# Side-chain preferences at a minibinder interface with 3-oxoacyl-ACP reductase

The target is 3-oxoacyl-ACP reductase from Candidatus Yanofskybacteria.

Target sequence: MKNSLTSKTIIITGAGSGIGQATAQVLAEAGATIIAVGKSKKHLDETQTAIIASGGVCFSFIVNLENLEEIIKFSKTIKKRFSTIDWLINSAGYIEHEEKLKDFSAMFRVNTLAVIYLTRLLSPLLKERGGVINISSIAGIWGSSDSPVYAVSKVALNFYSKVTAQNFTQVKSNLSCLTICPGRTNTPMRQKIAGDAKLYQDPEVIGRVIKKVITGKSQFKNGDMVIVKDGQAKLYEAED

Starting binder sequence: MDDDFSELMAELVIVAAFAAFFSDGEIRKAEEIVEEALASSKNSEIRRFLRRFLRSLREERERRRR

Backbone model:
């Protein structure tokens, strides 16, 4: 069904580029209303323009996810304008090789704390059978020699994602929290650290996996961590 | 500036305490990741944060040894 997400309202952070932009476009093509969040007006405008040109619906919000006051203001606006949402997709990410305290702080504030605050503030608005999808990384499972501090921020995100999934179960909700752990993906964020890297998977692959989860056409469930590598999605199975 | 970093540290130490939802093997792997970051970091404030995060992970594994 080409409009399988008609009537769904989906918040996507990091929607101006990379995985977030690709996901926003994939879900809008399926009929979802997109609430696109990012810090670059130019890049958000590009995403919004592309979605509208293809007949989709997109509202854009410029939010600096390093800034708690801006996160709070955004969340209040969403509550007033939309009342309910179906999914929150946390795809914003920050990565730097340098060991500047500023960059360290930004990595944790964007990659981990923003997810915590957005989830706490927005989960009261989630409709039944909706949920949260957090874009982590295989670096949060196996580490990264190139970006070890970034890997730590993704470890923390993975821990919080499991807490969120457990909380949804404990309160006997029909909500889901899933973690997507991409491998190397061709995005501006990845290009900052990779240099002349070999071809990476298309970010649209992650967007299509997310669509299958949201439409109920995957086997992935609340609490699952899903590795998306080499164009394939599979459940992460931790060894004993 | 110290207030902002202290807030970040406090929030993320709380997240490390939720390692309880992971297997011992997953916690050990997380410790290895933090240890690698600590070994490569030169900034004293970053090193202090990483040591606190690592301590929280180790404490969870110690608690599990009964």
């Amino acid at each position: 069904m080409k409009n399988s997400l008609t009537s769904k309202t989906i918040i996507i952070t990091g929607a101006g580029s990379g995985i977030g932009q690709a996901t926003a476009q994939v879900l809008a093509e399926a009929g979802a209303t997109i609430i696109a969040v990012g810090k670059s007006k130019k890049h958000l405008d590009e995403t919004q323009t592309a979605i509208i040109a293809s007949g989709g619906v997109c509202f854009s919000f410029i939010v600096n996810l390093e800034n708690l006051e801006e996160i709070i203001k955004f969340s209040k606006t969403i509550k007033k304008r939309f009342s309910t949402i179906d999914w929150l997709i946390n795809s914003a990410g920050y990565i730097e090789h340098e060991e500047k305290l500023k960059d360290f702080s930004a990595m944790f504030r964007v990659n981990t704390l923003a997810v915590i605050y957005l989830t706490r503030l927005l989960s009261p608005l989630l409709k039944e059978r909706g949920g949260v999808i957090n874009i982590s990384s295989i670096a949060g499972i196996w580490g990264s020699s190139d970006s070890p501090v970034y890997a730590v921020s993704k470890v923390a995100l993975n821990f919080y994602s499991k807490v969120t999934a457990q909380n949804f179960t404990q309160v006997k909700s029909n909500l889901s929290c899933l973690t997507i752990c991409p491998g190397r993906t061709n995005t501006p964020m990845r290009q900052k650290i990779a240099g002349d890297a070999k071809l990476y998977q298309d970010p649209e692959v992650i967007g299509r996996v997310i669509k299958k989860v949201i439409t109920g056409k995957s086997q992935f469930k609340n609490g699952d961590m899903v590795i998306v590598k080499d164009g394939q999605a599979k459940l992460y199975e931790a060894e004993d | 500036m110290d207030d902002d970093f202290s807030e970040l540290m406090a929030e993320l130490v709380i997240v490390a305490a939720f390692a309880a939802f992971f297997s011992d093997g997953e916690i050990r792997k997380a410790e290895e990741i933090v240890e690698e970051a600590l070994a490569s970091s030169k900034n004293s404030e970053i090193r202090r944060f990483l040591r606190r995060f690592l301590r929280s992970l180790r404490e969870e594994r110690e608690r599990r040894r009964r």

All structures and binding effects described here are computational predictions, not experimental observations.

## Helix 2 and the contacts of helix 1

The first trial makes the mutation E26Q in binder helix 2, where Glu26 rests against the target's Ala238. The variant scores far below the starting design. Gln26 keeps that contact and adds the target's Tyr236, while the binder's Glu45 leaves target Leu101 and some helix 1 contacts shift. The lost negative charge may matter, but these contacts do not explain so large a drop.

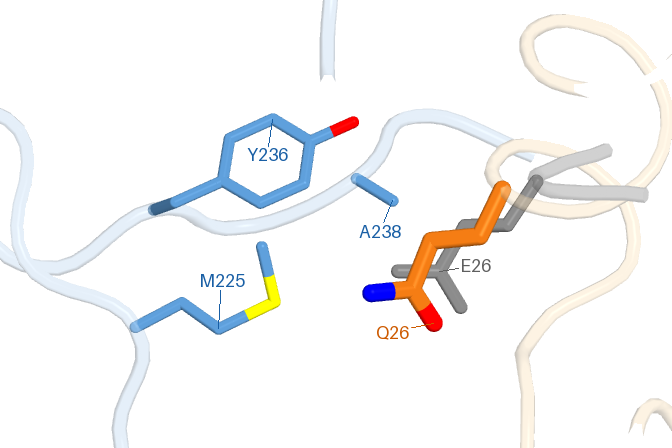
E26Q beside target Met225, Tyr236 and Ala238, with the old side chain in gray, the new one in orange and target residues in blue. In every panel, a dashed line is a polar contact in that particular model; the text follows the consensus of the predictions, so the two can differ.

Further along helix 2, E36Q alters a glutamate that only grazes the target's Ser144, Ser145 and Pro148. This variant scores above the start and becomes the working design. Gln36 brushes the same residues plus Gly143, and the binder's Phe18 gains a contact with target Tyr160. A neutral amide may be easier than a charge to accommodate beside this uncharged stretch.

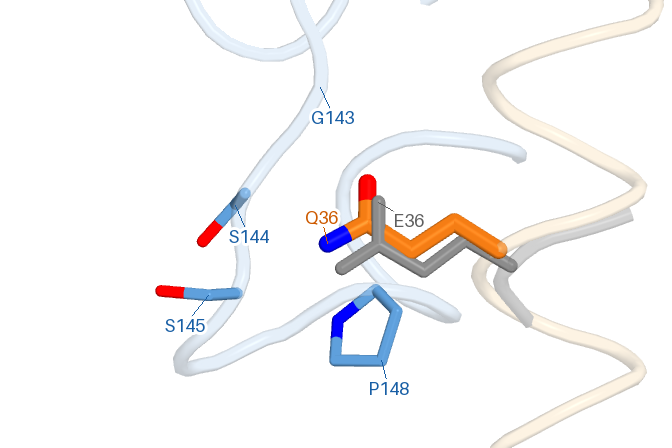
E36Q near target Gly143, Ser144, Ser145 and Pro148.

L8A shortens a helix 1 leucine that lies against the target's Phe104 and Ser105. The result is expected to be a weaker binder than the working design. Ala8 touches target Leu113 instead. The binder's Glu11 exchanges a hydrogen bond to target Tyr117 for a salt bridge to Arg120, and binder Ser41 loses its hydrogen bond to target Glu99. A methyl group probably cannot fill the space that leucine occupies.

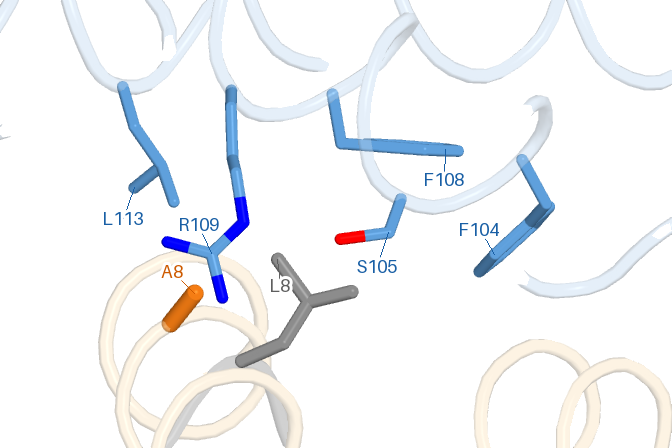
L8A among target Phe104, Ser105, Phe108, Arg109 and Leu113.

E26Q is next tried with Gln36 in place, where Glu26 still contacts the target's Ala238. It scores below the working design. Gln26 again adds target Tyr236, while binder Phe18 loses target Tyr160. The extra contact apparently does not make up for removing the carboxylate.

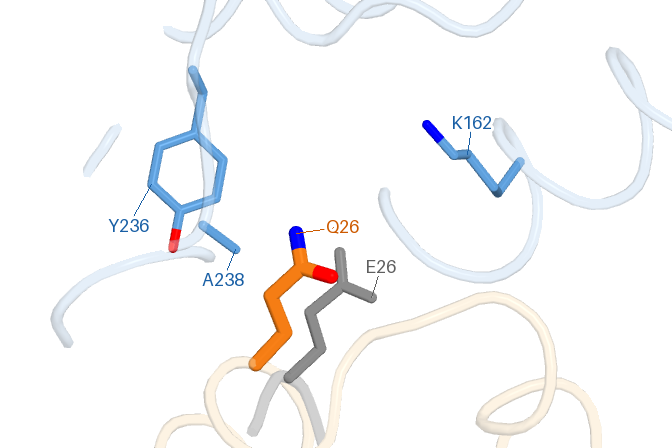
E26Q with target Lys162, Tyr236 and Ala238.

## The first loop and the start of helix 2

In the binder's first loop, Phe22 lies against the target's Phe159 and Lys162. Replacing it through F22I gives a design expected to be a much weaker binder. Ile22 reaches both residues, but binder Phe18 and Ala37 lose their respective contacts with target Tyr160 and Val149. A flat ring likely covers the target's aromatic ring and lysine chain better than a short, branched group.

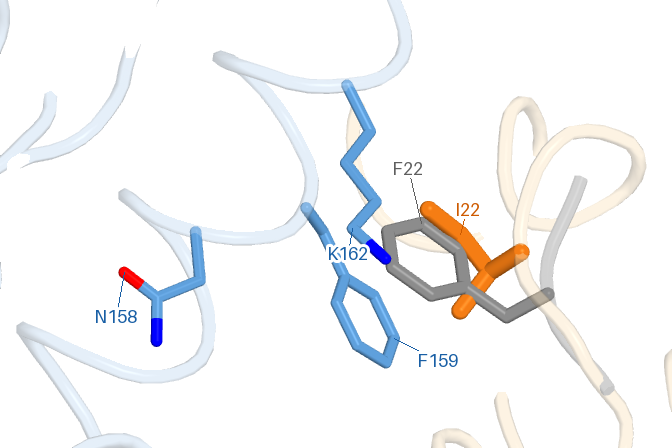
I22 and the original phenylalanine of F22I beside target Asn158, Phe159 and Lys162.

I27L changes a helix 2 isoleucine that has no consistent contact with the target. The variant scores above the working design and replaces it, so Leu27 and Gln36 are both carried forward. Leu27 also stays clear of the target, but the backbone of binder Gly25 gains a hydrogen bond to target Asp240, while binder Ala37 loses target Val149. Any benefit is presumably indirect: leucine favors helices more than isoleucine does and may help position this end of helix 2.

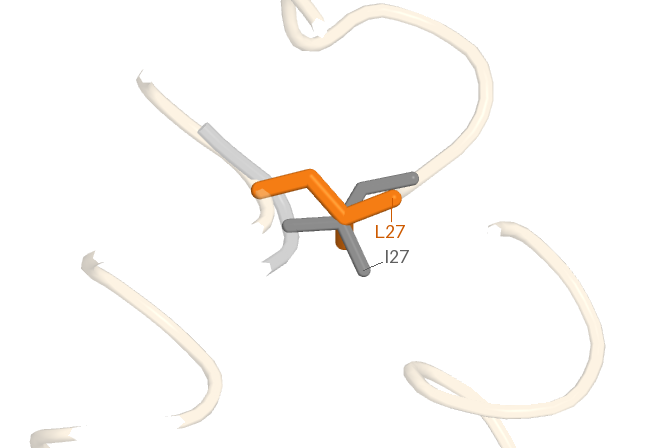
I27L, with no target residue close enough to be drawn.

In the new working design, Glu26 forms a salt bridge with the target's Lys162 as well as touching Ala238. Here E26Q is expected to make a far weaker binder. Gln26 retains only Ala238. The salt bridge from binder Asp4 to target Arg109 also disappears, as do the Gly25 hydrogen bond and the contact of binder Ile46 with target Leu101. Attraction to Lys162 could account for the preference for glutamate in every background tried, although the bridge appears only in this one.

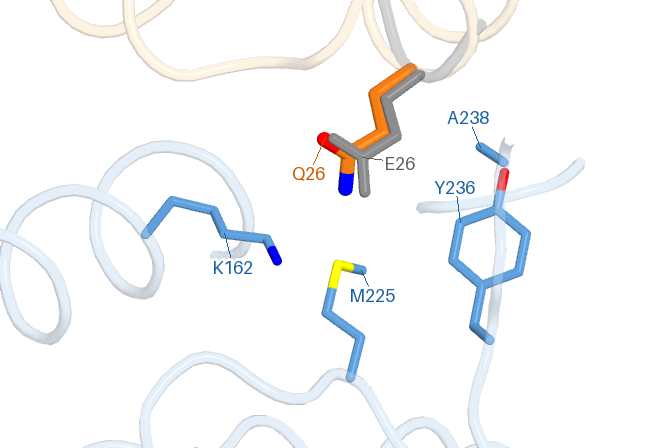
E26Q near target Lys162, Met225, Tyr236 and Ala238.

S23Y places a large ring in the first loop, where Ser23 only skims the target's Ala238 and Asp240. The variant scores far below the working design. It has no reliably predicted binding arrangement, so new contacts cannot be assigned. Tyrosine may crowd the target's C-terminal tail or distort the binder's turn.

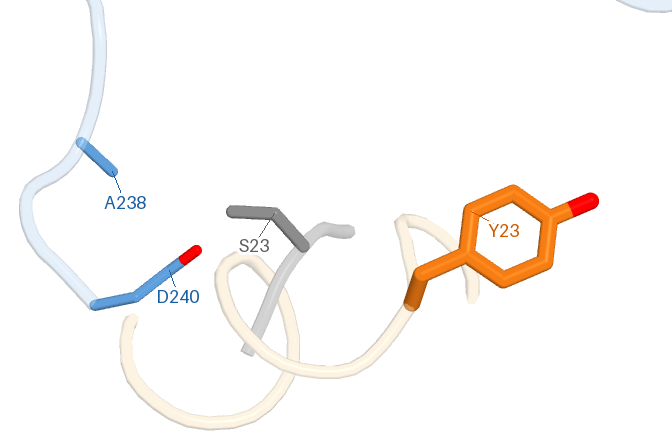
S23Y laid onto the earlier design's pose, beside target Ala238 and Asp240.

Binder Lys29, in helix 2, lightly touches the target's Ile141, Trp142 and Tyr236. The charge reversal K29E scores well below the working design. The drop comes even though Glu29 forms a hydrogen bond to Tyr236 and binder Leu8 gains target Phe108. The new contacts do not explain it, but another negative charge may be unfavorable near the target's acidic tail.

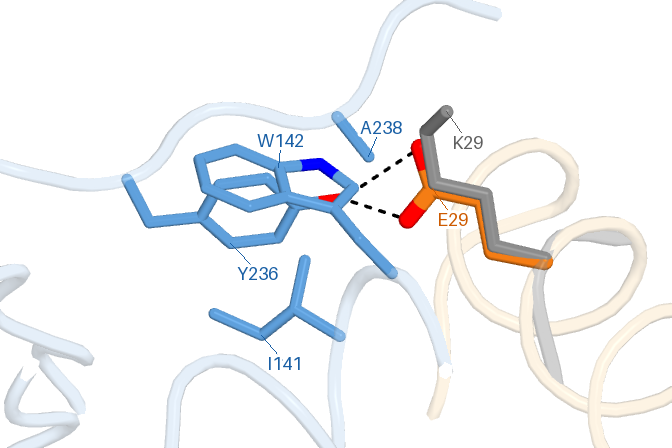
K29E with target Ile141, Trp142, Tyr236 and Ala238.

## The second loop and helix 3

N43D introduces a charge in the binder's second loop, where Asn43 makes glancing contact with the target's Glu99 and Leu101. A weaker binder than the working design is expected. Asp43 keeps the same marginal contacts, so repulsion from Glu99 is a plausible cause.

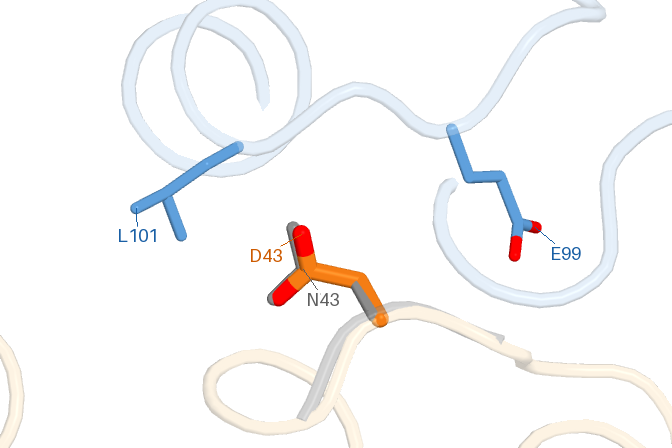
N43D beside target Glu99 and Leu101.

I46Y enlarges a helix 3 residue that nestles against the target's Glu99, Leu101 and Phe104. It scores far below the working design, and its placement on the target is uncertain. The site probably suits a compact aliphatic group and lacks room for a ring with a hydroxyl at its tip.

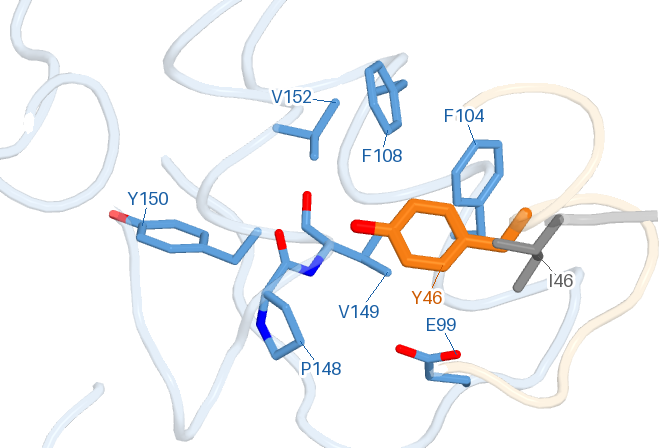
I46Y laid onto the earlier design's pose, among target Glu99, Phe104, Phe108, Pro148, Val149, Tyr150 and Val152.

The adjacent binder residue, Glu45, leans on the target's Leu101. With E45Q, the design is expected to be a much weaker binder. Gln45 maintains the contact and nothing else changes detectably at the interface, so the contacts leave this result unexplained. A negative charge near a helix's N-terminus often stabilizes it, which may be relevant here.

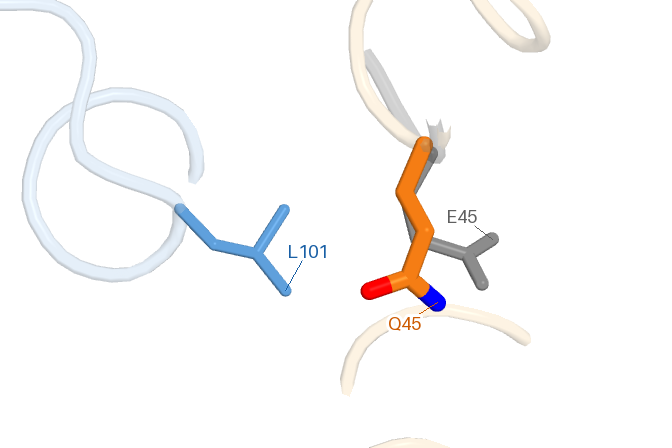
E45Q next to target Leu101.

F49Q removes a helix 3 ring that sits against the target's Phe104 and Phe108. The variant scores far below the working design, and no dependable model of its complex emerges. A polar amide is likely a poor substitute within this aromatic cluster, since it covers less nonpolar surface and is costly to remove from water.

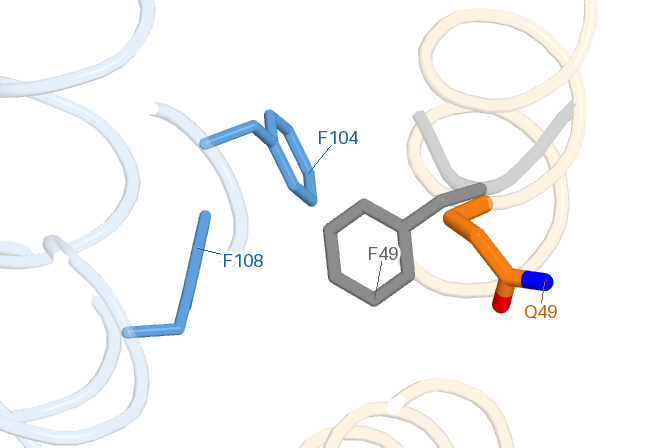
F49Q laid onto the earlier design's pose, beside target Phe104 and Phe108.

Toward the far end of helix 3, Leu57 contacts the target's Phe159. L57F scores below the working design. Phe57 still meets Phe159, but binder Ser41 loses its hydrogen bond to target Glu99. The bulkier ring may nudge the binder out of position without adding a useful contact.

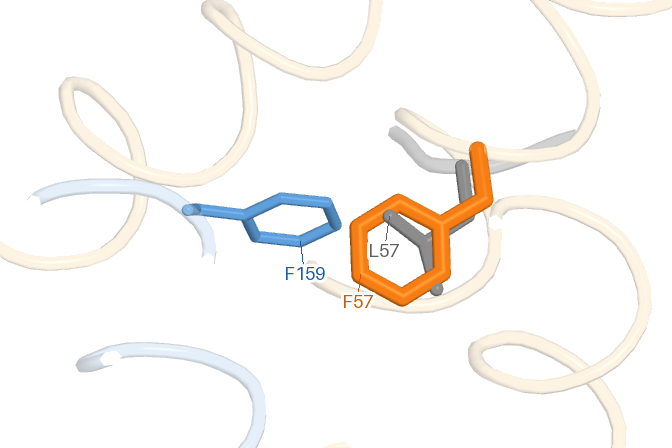
L57F beside target Phe159.

## Either side of the first loop

Binder Ala19, late in helix 1, also touches the target's Phe159. A19R is expected to produce a far weaker binder than the working design. Arg19 keeps that contact, and binder Val15 and Ala37 gain target Phe159 and Val149, respectively. At the other end of helix 1, however, Asp4 loses its backbone hydrogen bond to target Arg109, and Phe5 leaves target Leu101 and Phe104. A long, charged side chain in this tight, nonpolar spot probably displaces the helix.

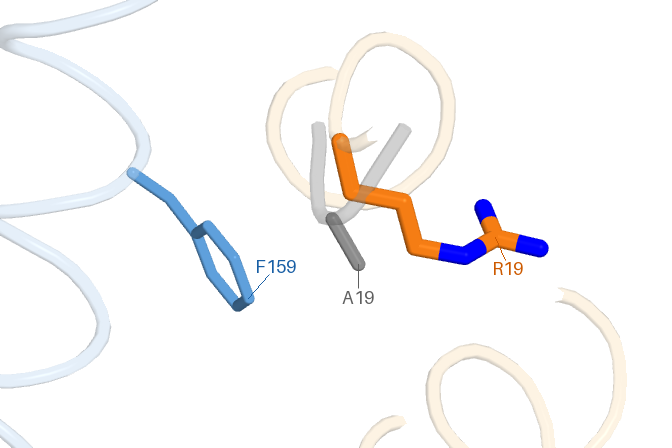
A19R against target Phe159.

D24R reverses the charge at the start of binder helix 2, where Asp24 has only slight contact with the target's Asp240. It scores far below the working design. Although arginine might seem a natural partner for Asp240, the variant has no clear predicted position on the target. Asp24 may instead serve the binder's own fold by stabilizing the first turn of its helix.

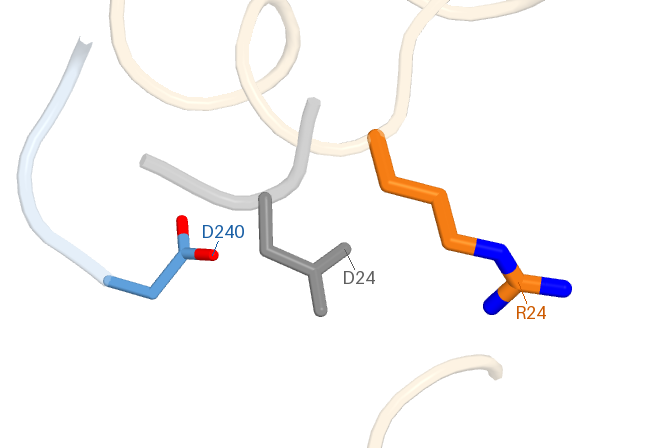
D24R laid onto the earlier design's pose, near target Asp240.

## What the target asks of a binder

The best design overall carries I27L/E36Q. It scores far above the starting design, and its interface is predicted with confidence.

Final binder sequence: MDDDFSELMAELVIVAAFAAFFSDGELRKAEEIVEQALASSKNSEIRRFLRRFLRSLREERERRRR

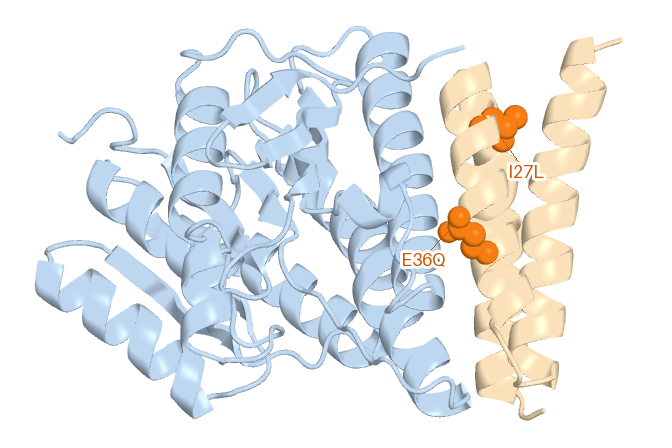
The final complex, with the target in pale blue, the binder in pale orange and the I27L/E36Q side chains as orange spheres.

The predictions favor a closely fitted, largely hydrophobic interface. Around the target's Leu101, Phe104 and Phe108, they prefer leucine at binder position 8, compact isoleucine at 46 and an aromatic ring at 49. Around target Phe159, they prefer small alanine at binder position 19, phenylalanine at 22 and leucine at 57. The binder's Phe5, Phe18, Ile33 and Phe53 also make broad nonpolar contacts, although no trial tests them.

At the rim, the predictions favor glutamate at binder position 26, facing target Lys162, and neutral amides at 36 and 43. They also favor keeping the binder's Ser23, Asp24, Lys29 and Glu45 and placing leucine at 27, possibly in part to support its fold.

Changes to avoid, on this computed evidence, are trimming or adding polarity to the hydrophobic anchors, forcing bulk into snug sites and adding negative charge near the target's Glu99 or acidic tail. A new contact or hydrogen bond does not by itself mean stronger predicted binding.